Mutating a nanobody against a Ref family nuclease

The target was a Ref family recombination enhancement nuclease from Xanthomonadaceae: MKRGRSTGNQTVEEAAWIRDVKKIGCLCCMAKGYRWDEDGPLAEAHHLLSGGIRRGHLFTVGLCAWHHRGVKAVDGWSIPMHRRKLGPSLMDGSVTFRAAFGDDESLLGWQRELVKAHRRAAA

The starting binder was a 113-residue nanobody: QVQLQESGGGLVQAGGSLRLSCAASGNIDSFYAMGWYRQAPGKEREFVAAIMGNGIILYADSVKGRFTISRDNAKNTVYLQMNSLKPEDTAVYYCASGLGAYWGQGTQVTVSS

Residues were numbered sequentially along each chain, not by an antibody scheme. All structures were predicted, and the effect of each mutation was inferred from computation rather than measured.

The site was largely helical. Target residues L27 to R35 ran from a helix into a loop and offered backbone hydrogen bonds to the binder's CDR1 and CDR2. In CDR3, binder L99 lay among target L27, C28, A31, F101, L107 and W110. Target W110 also met binder A33, Y37, A50 and M52, while framework residues reached target E113 and R120. The starting nanobody served as the first working design.

1. The A50V mutant, altered in CDR2, was predicted to bind far less strongly than the working design. Valine still lay against target W110, as alanine had. Binder Y37 and F47 gained packing against that tryptophan, while binder L99 lost target C28. The two extra methyl groups may have shifted a closely fitted interface.

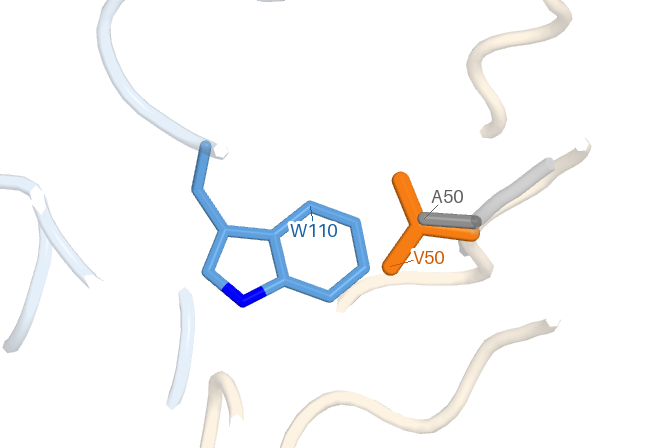
A50V beside target W110, with the old side chain gray, the new one orange and the target blue. Only one of the repeated predictions is pictured each time, with dashes for its possible hydrogen bonds; some don't hold up in repeat predictions, and the text doesn't count them.

2. Following G53Y in CDR2, the target was expected to be bound far worse than by the working design. The glycine had formed a backbone hydrogen bond with target M30, and the mutant could not be placed reliably. Such a close approach of two backbones probably left no room for a ring.

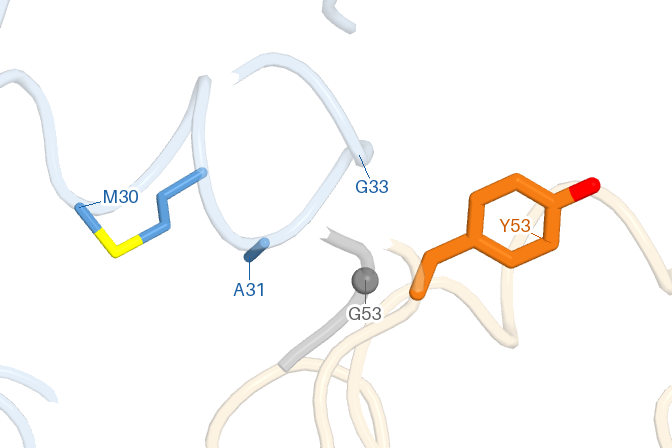
G53Y with target M30, A31 and G33.

3. With L58Y in CDR2 and G98V in CDR3, modelled target engagement was greatly reduced. Binder L58 had rested against target E113 and L114, while G98 had only grazed target A100, F101 and G102. Both mutations added bulk, but no dependable complex emerged, and neither could be blamed individually.

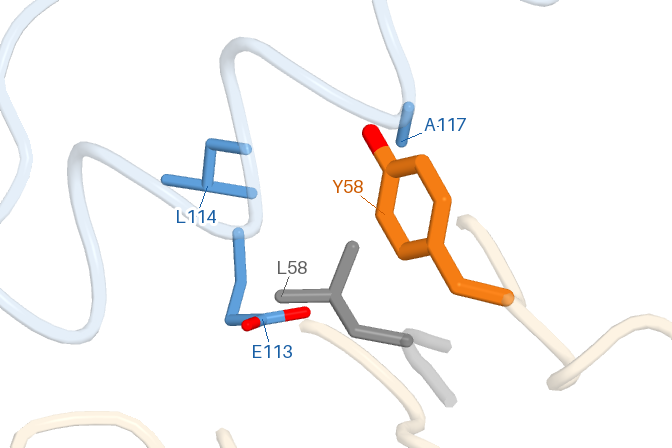
L58Y with target E113, L114 and A117.

4. For the CDR2 mutant M52L with Y59M, predicted affinity held roughly steady. Leucine kept methionine's contact with target W110 but exchanged target M30 and A31 for L114, and binder position 59 lost a marginal contact with target E113. One set of hydrophobic contacts may have compensated for another. Neither mutation was kept.

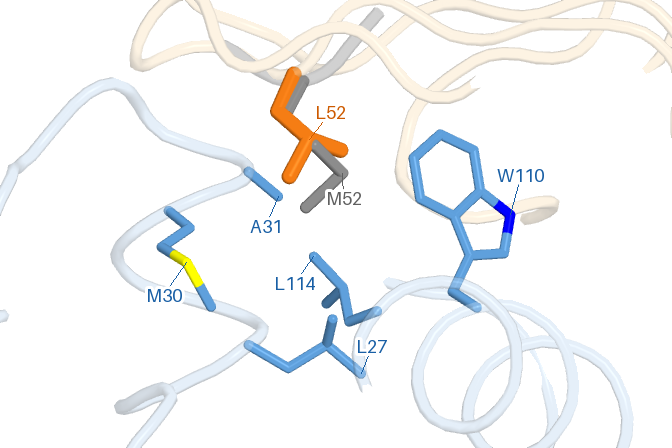
M52L with target L27, M30, A31, W110 and L114.

5. The mutant combining A33I in CDR1 with L99V in CDR3 was computed to bind far more weakly than the working design. Binder A33 had touched target A31 and W110 and bonded to the A31 backbone, while L99 had filled the hydrophobic pocket nearby. Isoleucine may have been too large or valine too short, although the mutant's placement was too uncertain to tell.

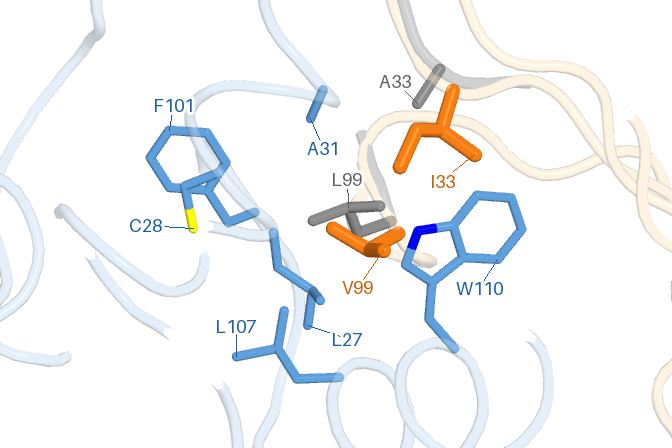
L99V and A33I with target L27, C28, A31, F101, L107 and W110.

6. After L58D in CDR2 and Y102E in CDR3, much poorer binding was predicted. Binder L58 had packed against target E113 and L114, and Y102 had hydrogen-bonded to the backbone of target A99. No convincing arrangement was found for the mutant. An aspartate beside target E113 could have introduced repulsion, but its effect was not isolated.

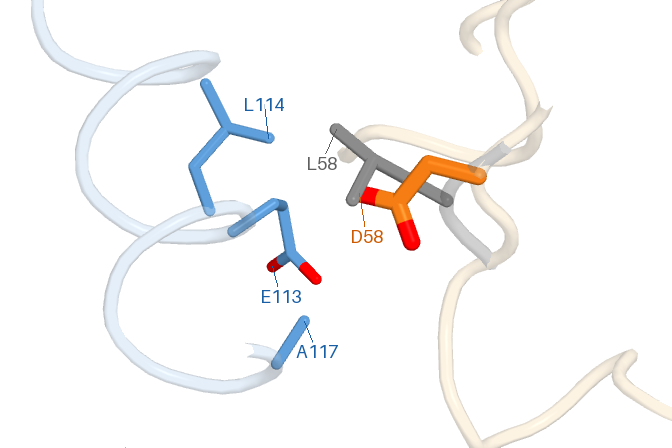
L58D with target E113, L114 and A117.

7. The computed effect of G53A with L99P was a large reduction in target engagement. The mutations affected both the backbone contact with target M30 and the leucine in the hydrophobic pocket, and they left the binding geometry unresolved. Proline lacks leucine's reach and constrains a loop, while even a methyl group might have crowded binder position 53.

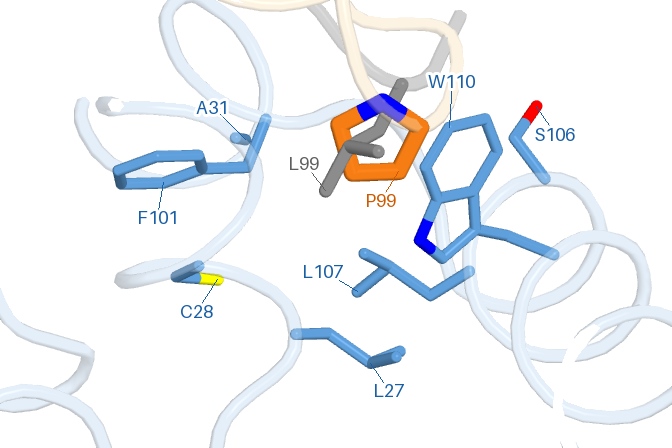
L99P with target L27, C28, A31, F101, S106, L107 and W110.

8. For Y32G in CDR1 with L58V in CDR2, predicted affinity declined. The tyrosine had lain against target K32, whereas glycine only brushed target A31. Valine retained target E113 but met A117 in place of L114. Lost packing at either position could have accounted for the decline.

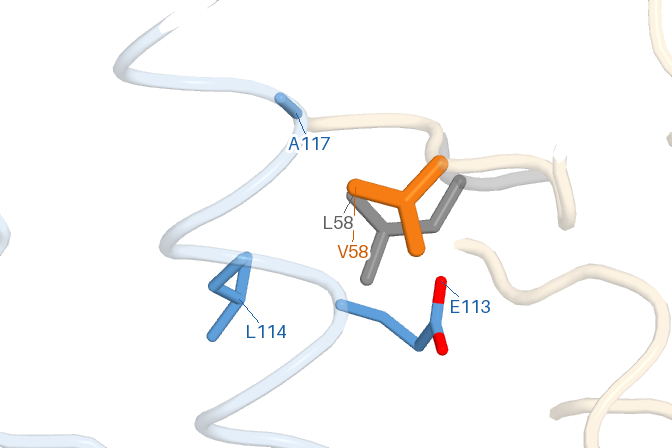
L58V with target E113, L114 and A117.

9. The G53L mutant was predicted to bind far less strongly than the working design. Glycine had hydrogen-bonded to the backbone of target M30, but leucine, like tyrosine, yielded no trustworthy complex. The shared result suggested that this turn needed glycine's small size or backbone freedom.

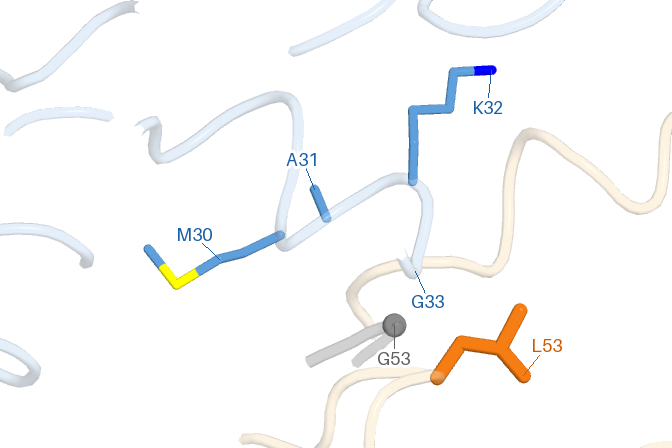
G53L laid onto the earlier design's pose, with target M30, A31, K32 and G33.

10. Following A50V and L58F in CDR2, the target was expected to be bound far worse. Binder A50 had contacted target W110, and L58 target E113 and L114, but their replacements could not be located with confidence. A50V had already been costly alone, so this mutant revealed little about phenylalanine.

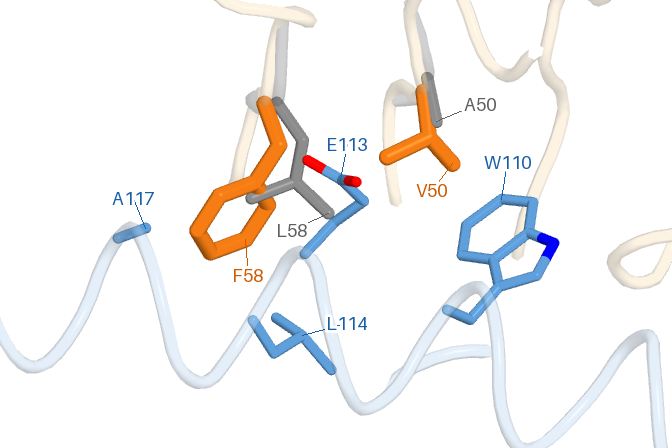
L58F and A50V laid onto the earlier design's pose, with target W110, E113, L114 and A117.

11. With Y32D and M34T in CDR1, modelled target engagement improved. Aspartate replaced the tyrosine's packing against target K32 with a salt bridge, while binder position 34 stayed at the fringe of target W110. Binder L99 also gained a backbone hydrogen bond to target S106, and binder A101 gained contact with target A100. The charge pair was a plausible cause, although the mutations were not tested separately. This mutant became the working design.

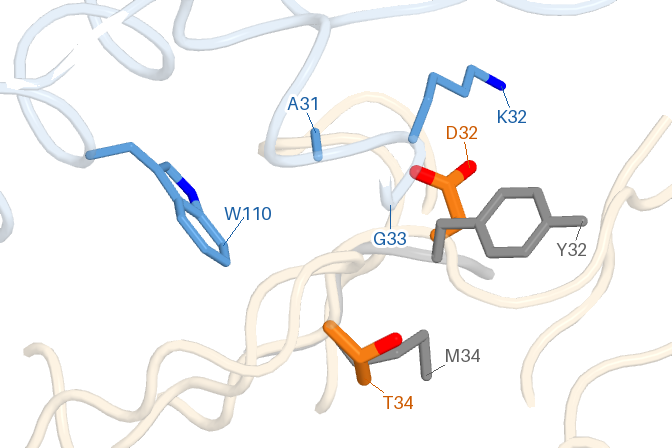
Y32D and M34T with target A31, K32, G33 and W110.

12. For D32G with M52I, predicted affinity fell steeply. Glycine gave up the salt bridge to target K32, and isoleucine kept target M30 and W110 but lost A31. The backbone hydrogen bonds from binder G53 to target M30 and A31 disappeared, as did that from N54 to target M30. Either the missing charge or the branched side chain may have loosened CDR2.

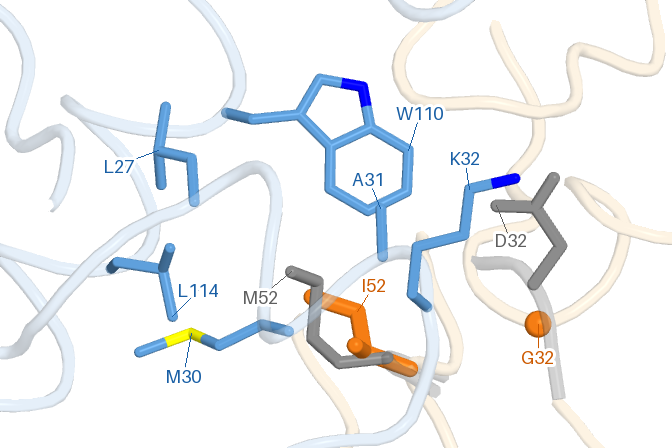
M52I and D32G with target L27, M30, A31, K32, W110 and L114.

13. The mutant carrying M52R in CDR2 and G100H in CDR3 was computed to bind far more weakly than the working design. Methionine had occupied a nonpolar patch formed by target M30, A31 and W110, and glycine had skimmed target G102, S106 and W110. Buried charge or crowding by histidine might have been responsible, but there was no reliable structure to distinguish them.

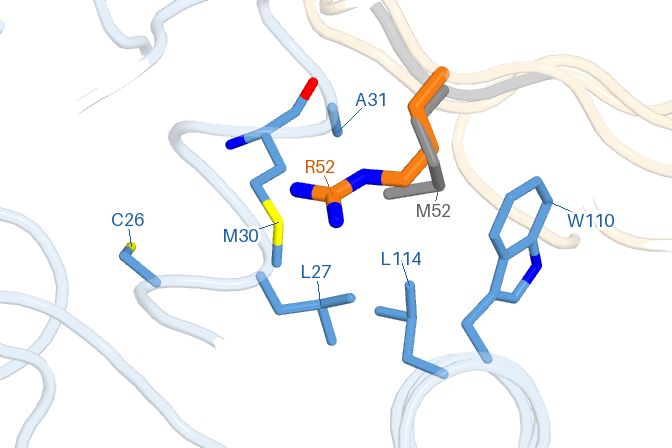
M52R laid onto the earlier design's pose, with target C26, L27, M30, A31, W110 and L114.

14. After D32G in CDR1 and N54R in CDR2, much poorer binding was predicted. The salt bridge to target K32 was lost, and arginine only grazed target G33 and R35, without asparagine's bond to the M30 backbone. Binder G53 lost both backbone bonds, and M52 lost target A31. New contacts from binder S30 to target K32, and from I56 to target M30 and R35, apparently did not compensate.

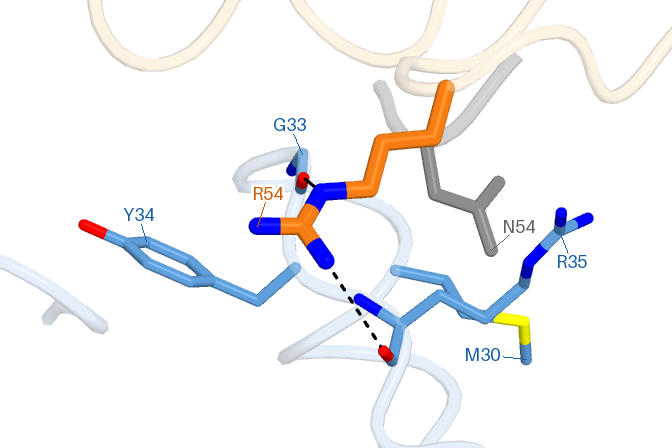
N54R with target M30, G33, Y34 and R35.

15. The computed effect of I56G in CDR2 with A101Y in CDR3 was sharply reduced engagement. Isoleucine had lightly touched target M30 and L114, while alanine had fitted against target A100 and F101. The mutant had no well-defined placement. Tyrosine may have been too bulky, or glycine may have made CDR2 too flexible.

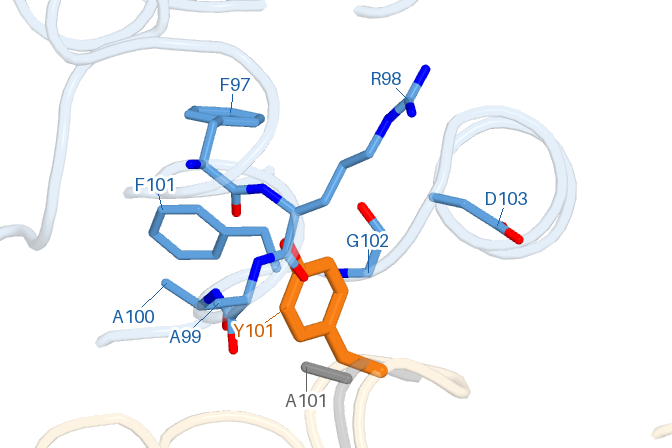
A101Y laid onto the earlier design's pose, with target F97 through D103.

16. For A33Y in CDR1, predicted affinity dropped greatly. Tyrosine still touched target A31 but lost alanine's backbone bond to it and its packing against target W110. Binder M52 and G53 also lost contacts with target A31, and L99 its bond to target S106, although binder L58 now reached W110. The ring seemed to wedge the surfaces apart.

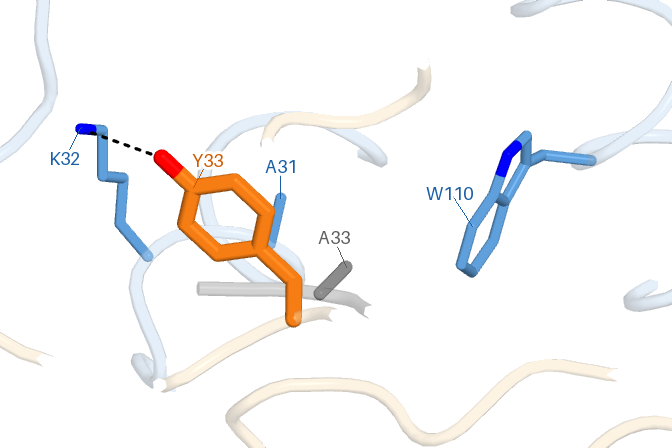
A33Y with target A31, K32 and W110.

17. The CDR2 mutant N54T was predicted to bind more strongly than the working design. Threonine preserved the backbone bond to target M30 and the packing against M30 and G33. It gave up a backbone hydrogen bond with target R35 but packed against both Y34 and R35, suggesting that its compact, branched side chain fitted this loop better. N54T was carried forward.

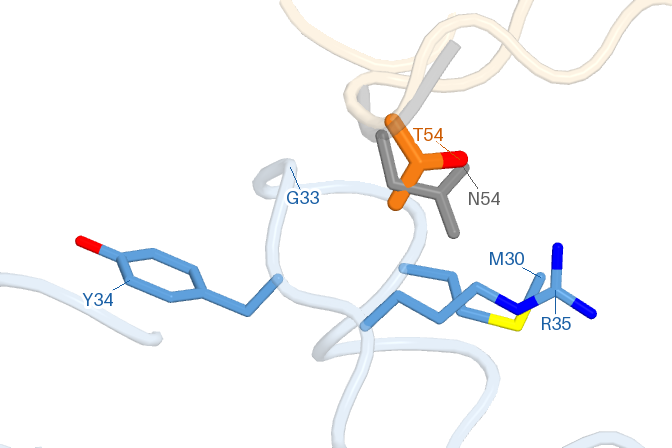
N54T with target M30, G33, Y34 and R35.

18. Following S30G and T34V in CDR1, the target was expected to be bound better than by the working design. Binder position 30 lost a faint contact with target K32, and valine, like threonine, scarcely reached target W110. The contacts did not explain the gain. Both mutations joined the working design.

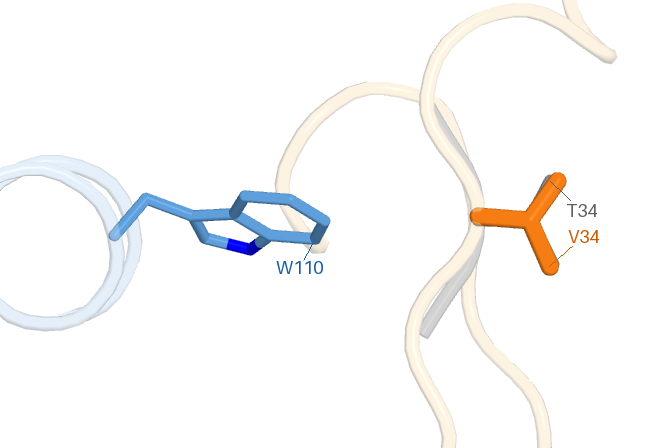
T34V with target W110.

19. With G98R in CDR3, modelled target engagement was greatly reduced. Glycine had made only glancing contact with target A100, F101 and G102. Arginine packed against A100 but brought its positive charge near target K32, and binder L99 lost its bond to target S106. Repulsion, added bulk or both may have displaced the loop, and the mutation was not kept.

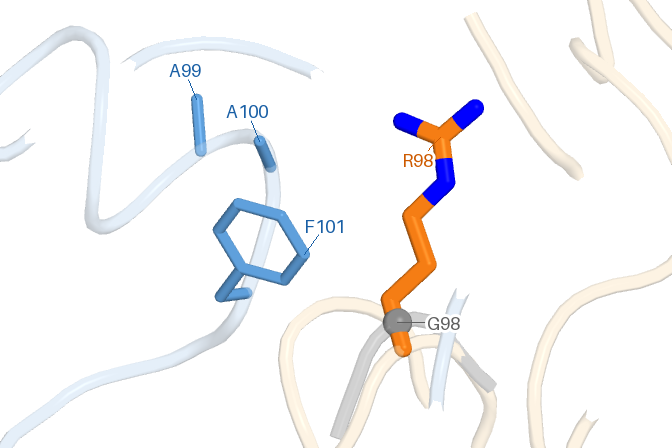
G98R with target A99, A100 and F101.

The best design was mutant 18, which differed from the start by S30G, Y32D, M34V and N54T. It had a confidently modelled interface and was predicted to bind far better than the starting nanobody.

Its sequence was: QVQLQESGGGLVQAGGSLRLSCAASGNIDGFDAVGWYRQAPGKEREFVAAIMGTGIILYADSVKGRFTISRDNAKNTVYLQMNSLKPEDTAVYYCASGLGAYWGQGTQVTVSS

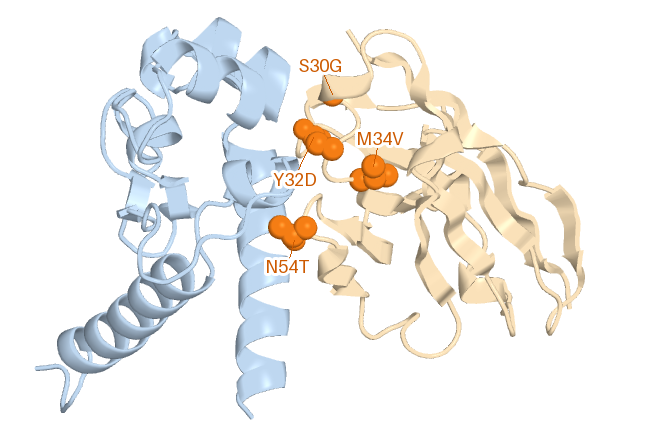
The final complex, with the target pale blue, the binder pale orange and the side chains that differ from the start as orange spheres.

The predictions favored a binder that kept its hydrophobic center: L99 in the pocket between target L27, F101 and W110, alanines at 33 and 50 against W110, and methionine, or possibly leucine, at 52. They favored glycine at binder position 53 for backbone pairing with target M30 and A31, and threonine at 54 against the adjoining loop. Aspartate at binder position 32 complemented target K32, while G30 and V34 helped as a pair for no evident structural reason. Binder Y37, F47, L58, D61, A101 and Y102 supplied the surrounding contacts.

The predictions disfavored the larger side chains tried at binder positions 33, 50 and 53, and arginine at 98 near target K32. Mutants that replaced binder L58 or L99, or put glycine at 32, also fared worse, though always alongside a second mutation. Overall, the models favored preserving the close fit around target A31 and W110 while adjusting charge and packing at its rim.